Design review of a minibinder against a bacterial DUF6429 domain-containing protein

Target sequence: MEINTQRIDEAVLALLYLGLHERNRAWKGFDWDAMGRLHEKGFITDPVGKAKSVAFTEEGLQEARRVFELLFSR

Starting binder sequence: MLTEKEFERLVDLAEEIEKKFDRIYDSDLSPEERVEEMQKVMAESQKEFGRLFIKAVKSGMAKKAAEAMKKRGATYFARLFEYVLEN

Predicted starting complex, target first:
């Protein structure tokens, strides 16, 4: 069974979107390399640090909404 | 490694959340209001669900999770697990 890393990153982004609590911030719930890759792609702020949350970039929010609608809409 | 108890908890959580999402979609809320309500539903479960999701994927259990979720009517969350497995 092959794991699709890009799709894991997209799924994590959609789950972060569901975890939004202050317009553009989401709680850190993922300790995988996925958070780092999402940051490298410009979708979220640097997950490394003391803060319990990351912020979405505008591009990150757009991509998060796209995947959210793909997976969690009727 | 995902334990049997953790697997059962993951599927139970998915079913519980899915039922709440269905009620939100059955409502007359605007699209923006629906997303806000879905986010409220996730707020208490996000950390536990996120941990179990990653653990299930790392343990090679994503396919089994999707199958179990389909049987329980948790179609949104089944799609989530199926999504990470498609090439």

All structures and binding outcomes here were predicted computationally, and none was measured in an experiment.

Round 1. Carrying F49Q, F53W and Y83D, the binder was predicted to bind far more weakly than the parent sequence, the best design so far. In binder helix 4, Y83 had rested against target R7, E10, L70 and L71 and hydrogen-bonded to R7 and E10, whereas the short aspartate kept only L71. In helix 2, Q49 nearly lost target L15, although W53 added target I8. Lost hydrophobic cover probably outweighed that addition, and the starting design remained the parent.

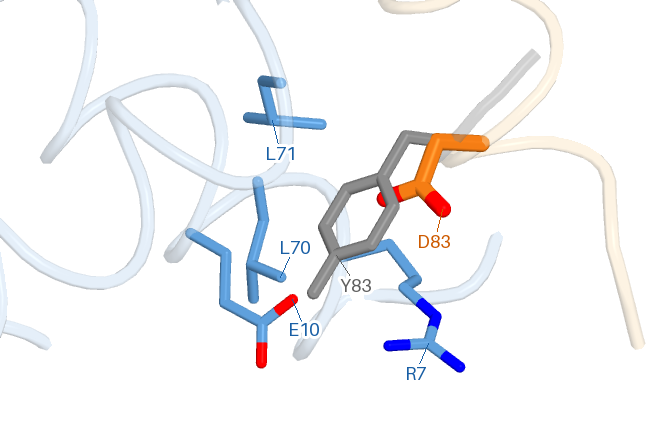
Y83D is shown with target R7, E10, L70 and L71, with the old side chain gray, the new one orange and the target's residues blue. Here and below, any dashes link polar atoms that lie close in one sampled model; the text follows the consensus of the predictions, so the two can differ.

Round 2. As a result of F21W, Y25Q and K58S, predicted affinity decreased. In binder helix 1, W21 kept target F72 and added L18, but Q25 lost the tyrosine's hydrogen bond to the target F72 backbone and its contact with R74. Binder D26 also lost its salt bridge to target R74, and S58 in helix 2 let go of target W32. The loosened hold on the target's C-terminal tail was a plausible cause, and the swaps were dropped.

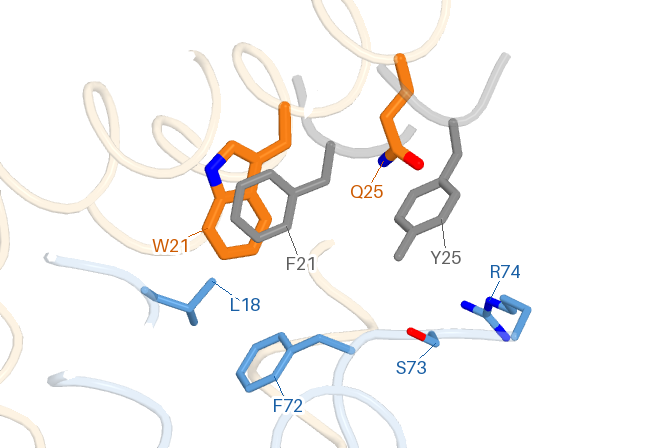
F21W and Y25Q are shown with target L18, F72, S73 and R74.

Round 3. With Y25N and D26A introduced, the modelled affinity fell. Neither shorter side chain stayed in touch with the target, so the tyrosine's hydrogen bond and the aspartate's salt bridge to target R74 both disappeared. Binder D22 lost its bonds to that arginine too. Helix 1 appeared to need its ring and acidic groups to hold the tail, and the parent sequence stood.

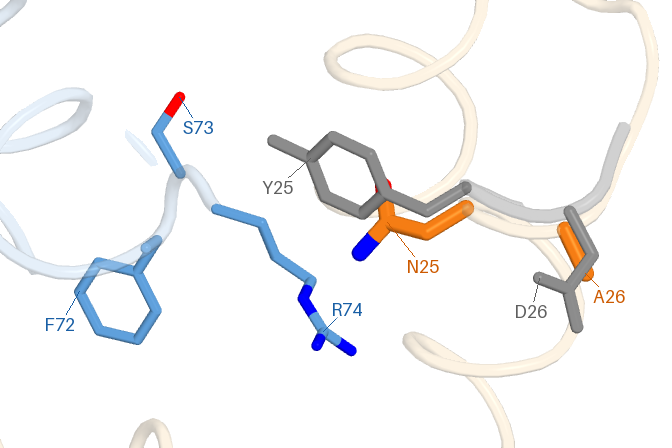
Y25N and D26A are shown with target F72, S73 and R74.

Round 4. Taken together, Y25A, M38L and Y83R were a large loss for predicted binding. The complex could not be modelled reliably, so the new contacts were unknown. The swaps removed both interface tyrosines and replaced the helix 2 methionine that had lain against target F68. An arginine near target R7 might also have been repelled, but no single cause could be separated out, and none of the swaps was kept.

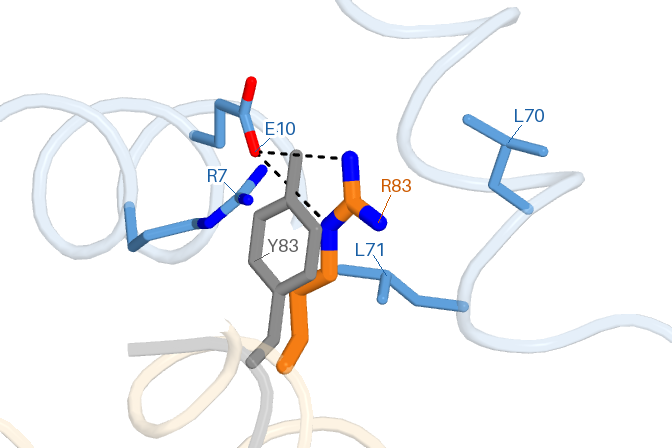
Y83R is shown with target R7, E10, L70 and L71.

Round 5. Carrying F21V and R51K, the binder was predicted to bind less well than the parent sequence. Valine was too short to maintain the phenylalanine's contact with target F72. In binder helix 2, R51 had only grazed target G29, and lysine made no lasting contact. The missing ring seemed the likelier cause of the decline, and the pair was set aside.

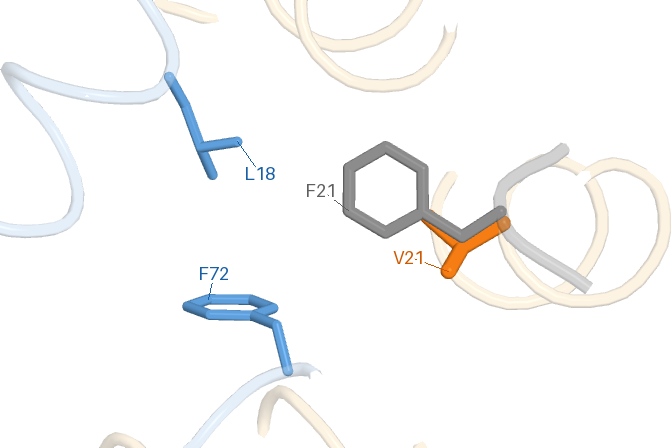
F21V is shown with target L18 and F72.

Round 6. As a result of Q39F and Y83W, computed affinity went down. Binder W83 reproduced the tyrosine's contacts, including the hydrogen bond to target E10. In helix 2, F39 lay against target Y17, L18 and L20 but could not make the glutamine's hydrogen bond to the Y17 backbone. The added hydrophobic surface may not have paid for that bond, or the larger ring at 83 may have fitted less well. The parent sequence was retained.

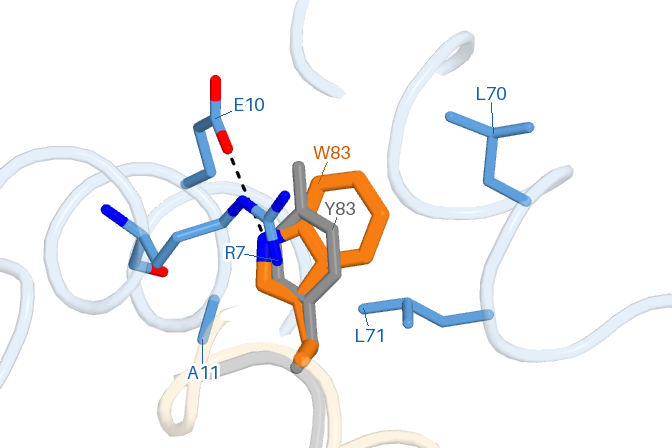
Y83W is shown with target R7, E10, A11, L70 and L71.

Round 7. With R79K and L80F introduced into binder helix 4, predicted affinity fell sharply. R79 had hydrogen-bonded to the backbone of target L71 and S73, while lysine reached only L71. F80 kept the leucine's contacts with target A11, L15 and F72 and added A14 and L71. Yet binder D22, D26 and Q46 lost polar contacts, suggesting that the bulkier ring had nudged the partners out of register. Both swaps were discarded.

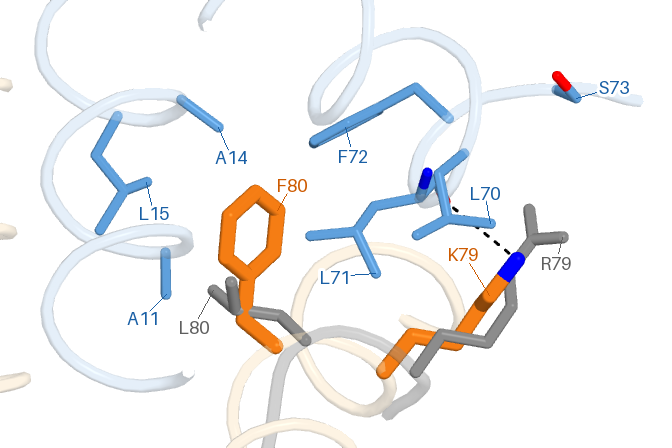
L80F and R79K are shown with target A11, A14, L15, L70, L71, F72 and S73.

Round 8. The pairing of K58M and L80F was a heavy loss for modelled binding. Binder M58 left target W32 and merely brushed I3 and I8. F80 again made wider contact than leucine, while binder D22 and Y25 came away from target R74. New backbone hydrogen bonds to target W27 and G29 did not compensate. The recurring disturbance at the tail pointed toward crowding by F80, and the parent sequence stayed.

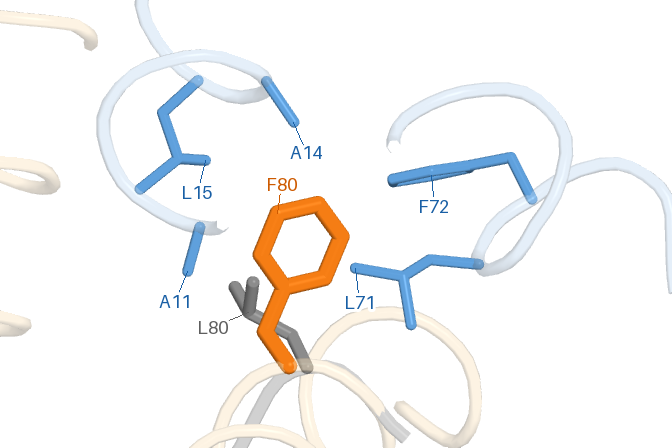
L80F is shown with target A11, A14, L15, L71 and F72.

Round 9. Carrying F53Y and L80F, the binder was impaired in predicted binding. Binder Y53 touched target A11 and L15 as phenylalanine had, with no hydrogen bond to the target for its hydroxyl. F80 spread over the same enlarged patch, and binder D22 again lost its backbone bond to target R74. Although L80F was never tested alone, its showing with different partners suggested that leucine fitted better, so L80 and F53 remained.

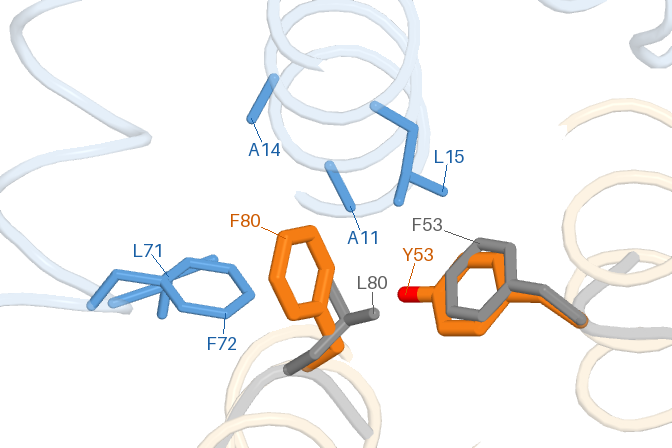
L80F and F53Y are shown with target A11, A14, L15, L71 and F72.

Round 10. As a result of D26R, R79L and Y83K, expected affinity decreased steeply, and no dependable bound arrangement emerged. D26R put a positive charge where an acid had paired with target R74. Leucine at 79 had no side-chain donor for the target backbone, and lysine at 83 replaced a ring with a positive charge near target R7. Any of these could have contributed, and all were dropped.

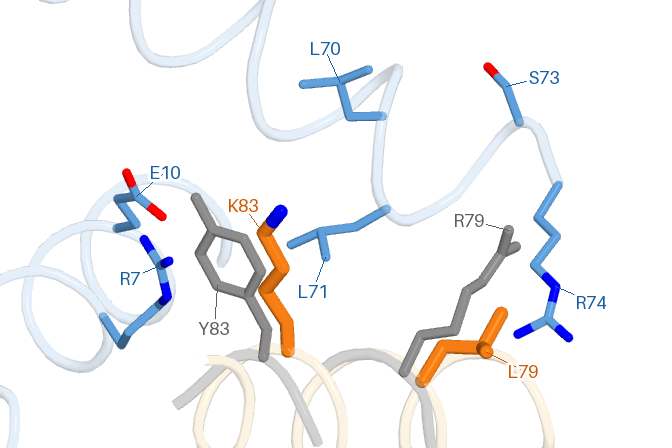
Y83K and R79L are shown with target R7, E10, L70, L71, S73 and R74.

Round 11. With R79K and Y83E introduced, the computed affinity dropped a long way. Binder E83 formed a salt bridge with target R7 but also sat close to the like charge of target E10. K79 bonded to the target L70 backbone in place of L71 and S73. Because the target presented opposite charges side by side, a charged residue at 83 probably could not suit one without opposing the other. The parent sequence was unchanged.

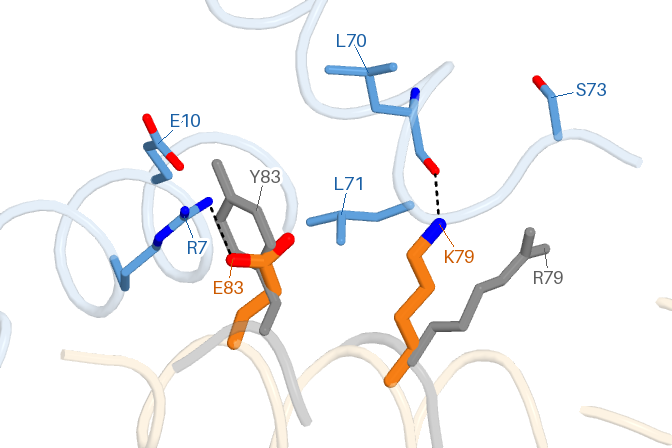
Y83E and R79K are shown with target R7, E10, L70, L71 and S73.

Round 12. The combination of D26S, M42K and R79K was a loss for predicted binding. Binder S26 gave up the salt bridge to target R74, and K42 in helix 2 abandoned the methionine's hydrophobic contact with target L18. K79 again bonded to the target L70 backbone. Lysine seemed a poor substitute for arginine's branched set of donors, though the other swaps also removed contacts. None was carried forward.

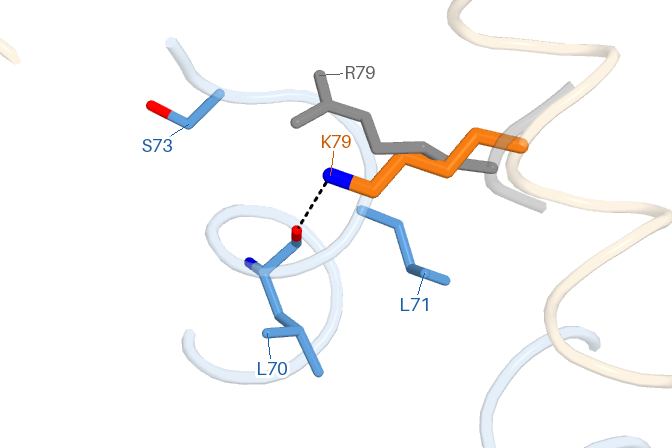
R79K is shown with target L70, L71 and S73.

Round 13. Carrying Q39W, L80K and V84N, the binder was predicted to bind much more weakly, and its position on the target became uncertain. Binder L80 had nestled among target A11, L15 and F72, and V84 against target I8. Charged or polar groups would be costly to bury there, while tryptophan replaced the glutamine bonded to target Y17. These explanations rested on chemistry alone, and the parent sequence stood.

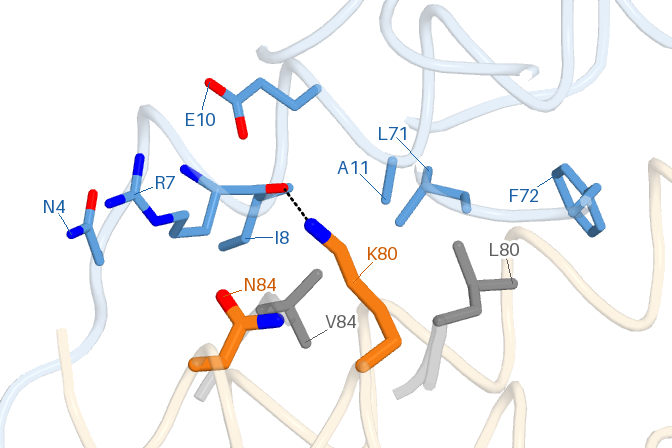
L80K and V84N are shown with target N4, R7, I8, E10, A11, L71 and F72.

Round 14. As a result of F49R and K58G, modelled affinity declined. Binder R49 did not maintain the phenylalanine's contact with target L15, and G58 had no side chain to reach target W32. Binder Q46 and F21 also lost their holds on the target. A charge facing the hydrophobic L15 was a likely cost, and glycine may have weakened helix 2. The swaps were not kept.

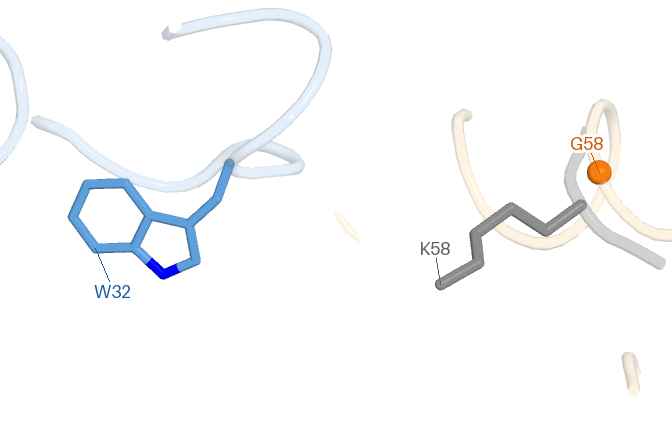
K58G is shown with target W32.

Round 15. With I54G and K58E introduced, predicted affinity held about steady. Binder G54 lost the isoleucine's contacts with target F30 and W32, and E58 sat near the like charge of target D31. The contacts did not explain why this cost so little, although this end of helix 2 may have contributed little in the starting design. With no gain, the parent sequence remained.

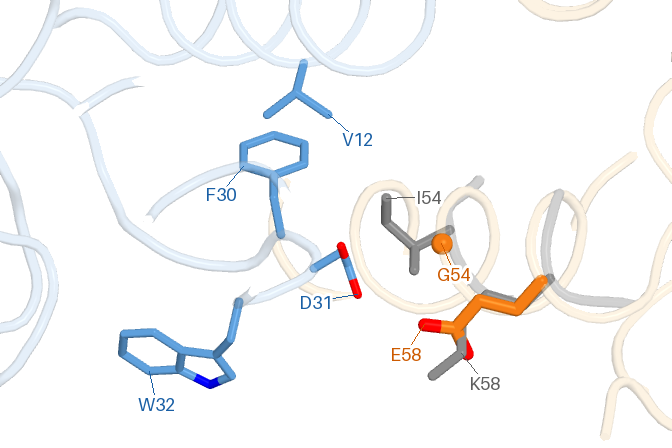
I54G and K58E are shown with target V12, F30, D31 and W32.

Round 16. Together, Y25L and K58L were a setback for computed binding. Binder L25 only skimmed target F72 and R74 and lacked the hydroxyl for the backbone hydrogen bond. L58 left target W32 for a faint contact with I3. Since position 58 had just tolerated a charge reversal, the missing tyrosine seemed the likelier cause, and both swaps were dropped.

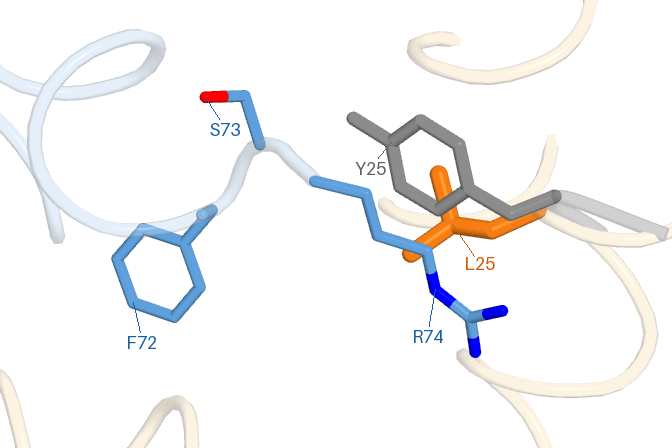
Y25L is shown with target F72, S73 and R74.

Round 17. Carrying E18D, M42F and Y83H, the binder was improved in predicted binding. Binder F42 kept target L18 and extended to L15, filling more of that hydrophobic patch. H83 gave up target L70 but still touched R7, E10 and L71 and hydrogen-bonded to R7 and E10, a role suited to a compact ring that can both donate and accept. Binder position 18 stayed clear of the target, while Q46 shifted from target L15 and G19 to W27. Credit could not be divided, and all three swaps entered the parent sequence.

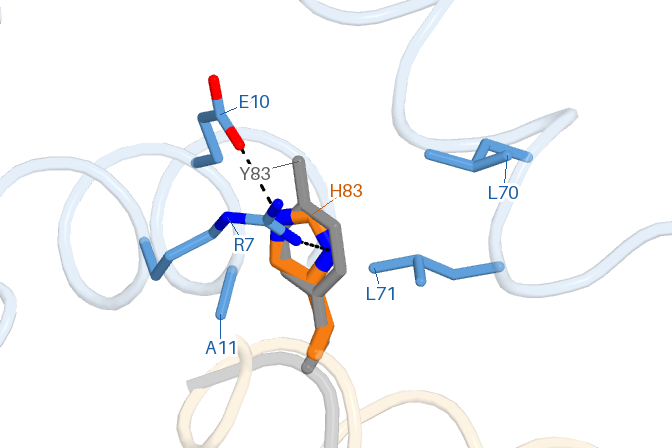
Y83H is shown with target R7, E10, A11, L70 and L71.

Round 18. As a result of Q46E and I54M, expected affinity increased. In the new parent, binder I54 had touched only target D31, whereas the longer, flexible methionine reached F30 as well. Binder K58 also gained contact with target D31. E46 only brushed target G19 and W27, so its contacts offered no clear benefit. A closer fit along the F30 loop was a plausible explanation, and both swaps were carried forward.

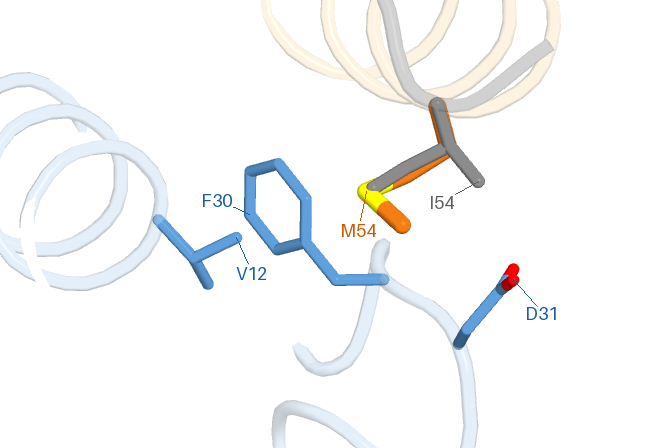
I54M is shown with target V12, F30 and D31.

Round 19. With T3S, Q39R and E86Q introduced, the modelled affinity stayed about the same. Binder R39 preserved the hydrogen bond to the target Y17 backbone and the contact with L18, and added L20. In the binder's terminal loops, Q86 bonded to target N4 and R7, while S3 made no contact. Binder V35 lost target Y17 and H83 lost its backbone bond to target R7, perhaps offsetting the gains. The parent sequence was kept.

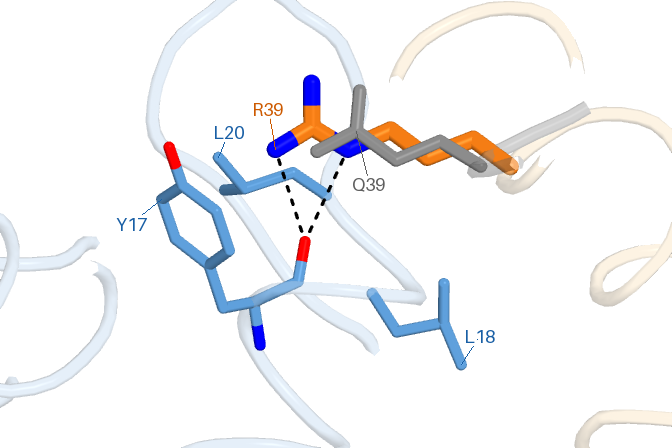
Q39R is shown with target Y17, L18 and L20.

The best design was the one from round 18, carrying E18D, M42F, Q46E, I54M and Y83H. It was predicted to bind far better than the starting design, with a confidently modelled interface.

Final binder sequence: MLTEKEFERLVDLAEEIDKKFDRIYDSDLSPEERVEEMQKVFAESEKEFGRLFMKAVKSGMAKKAAEAMKKRGATYFARLFEHVLEN

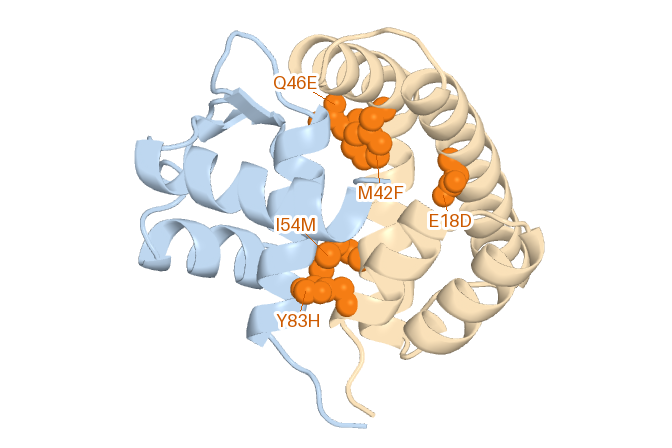
The whole final complex is shown with the target pale blue, the binder pale orange and the side chains that differ from the start as orange spheres.

The predictions favored a hydrophobic core over target A11, L15, L18 and F72, supplied by binder phenylalanines at 21, 42, 49 and 53 and leucine at 80. At the target's tail, they favored binder Y25 and R79 for backbone hydrogen bonds, with D22 and D26 pairing with target R74. Position 83 did best as histidine, bridging target R7 and E10, and position 39 as glutamine or arginine, able to bond to the target Y17 backbone. Binder M54 and K58 met target F30 and D31, although these positions appeared more forgiving.

Because every round combined swaps, these preferences were inferences. The predictions disfavored designs with a fully charged side chain at 83, phenylalanine or lysine at 80, polar replacements at 42 or 49, or the loss of binder F21, Y25, D26 or R79. Extra contact did not help predicted binding when it came at the expense of the hydrogen bonds and salt bridges holding the target's tail.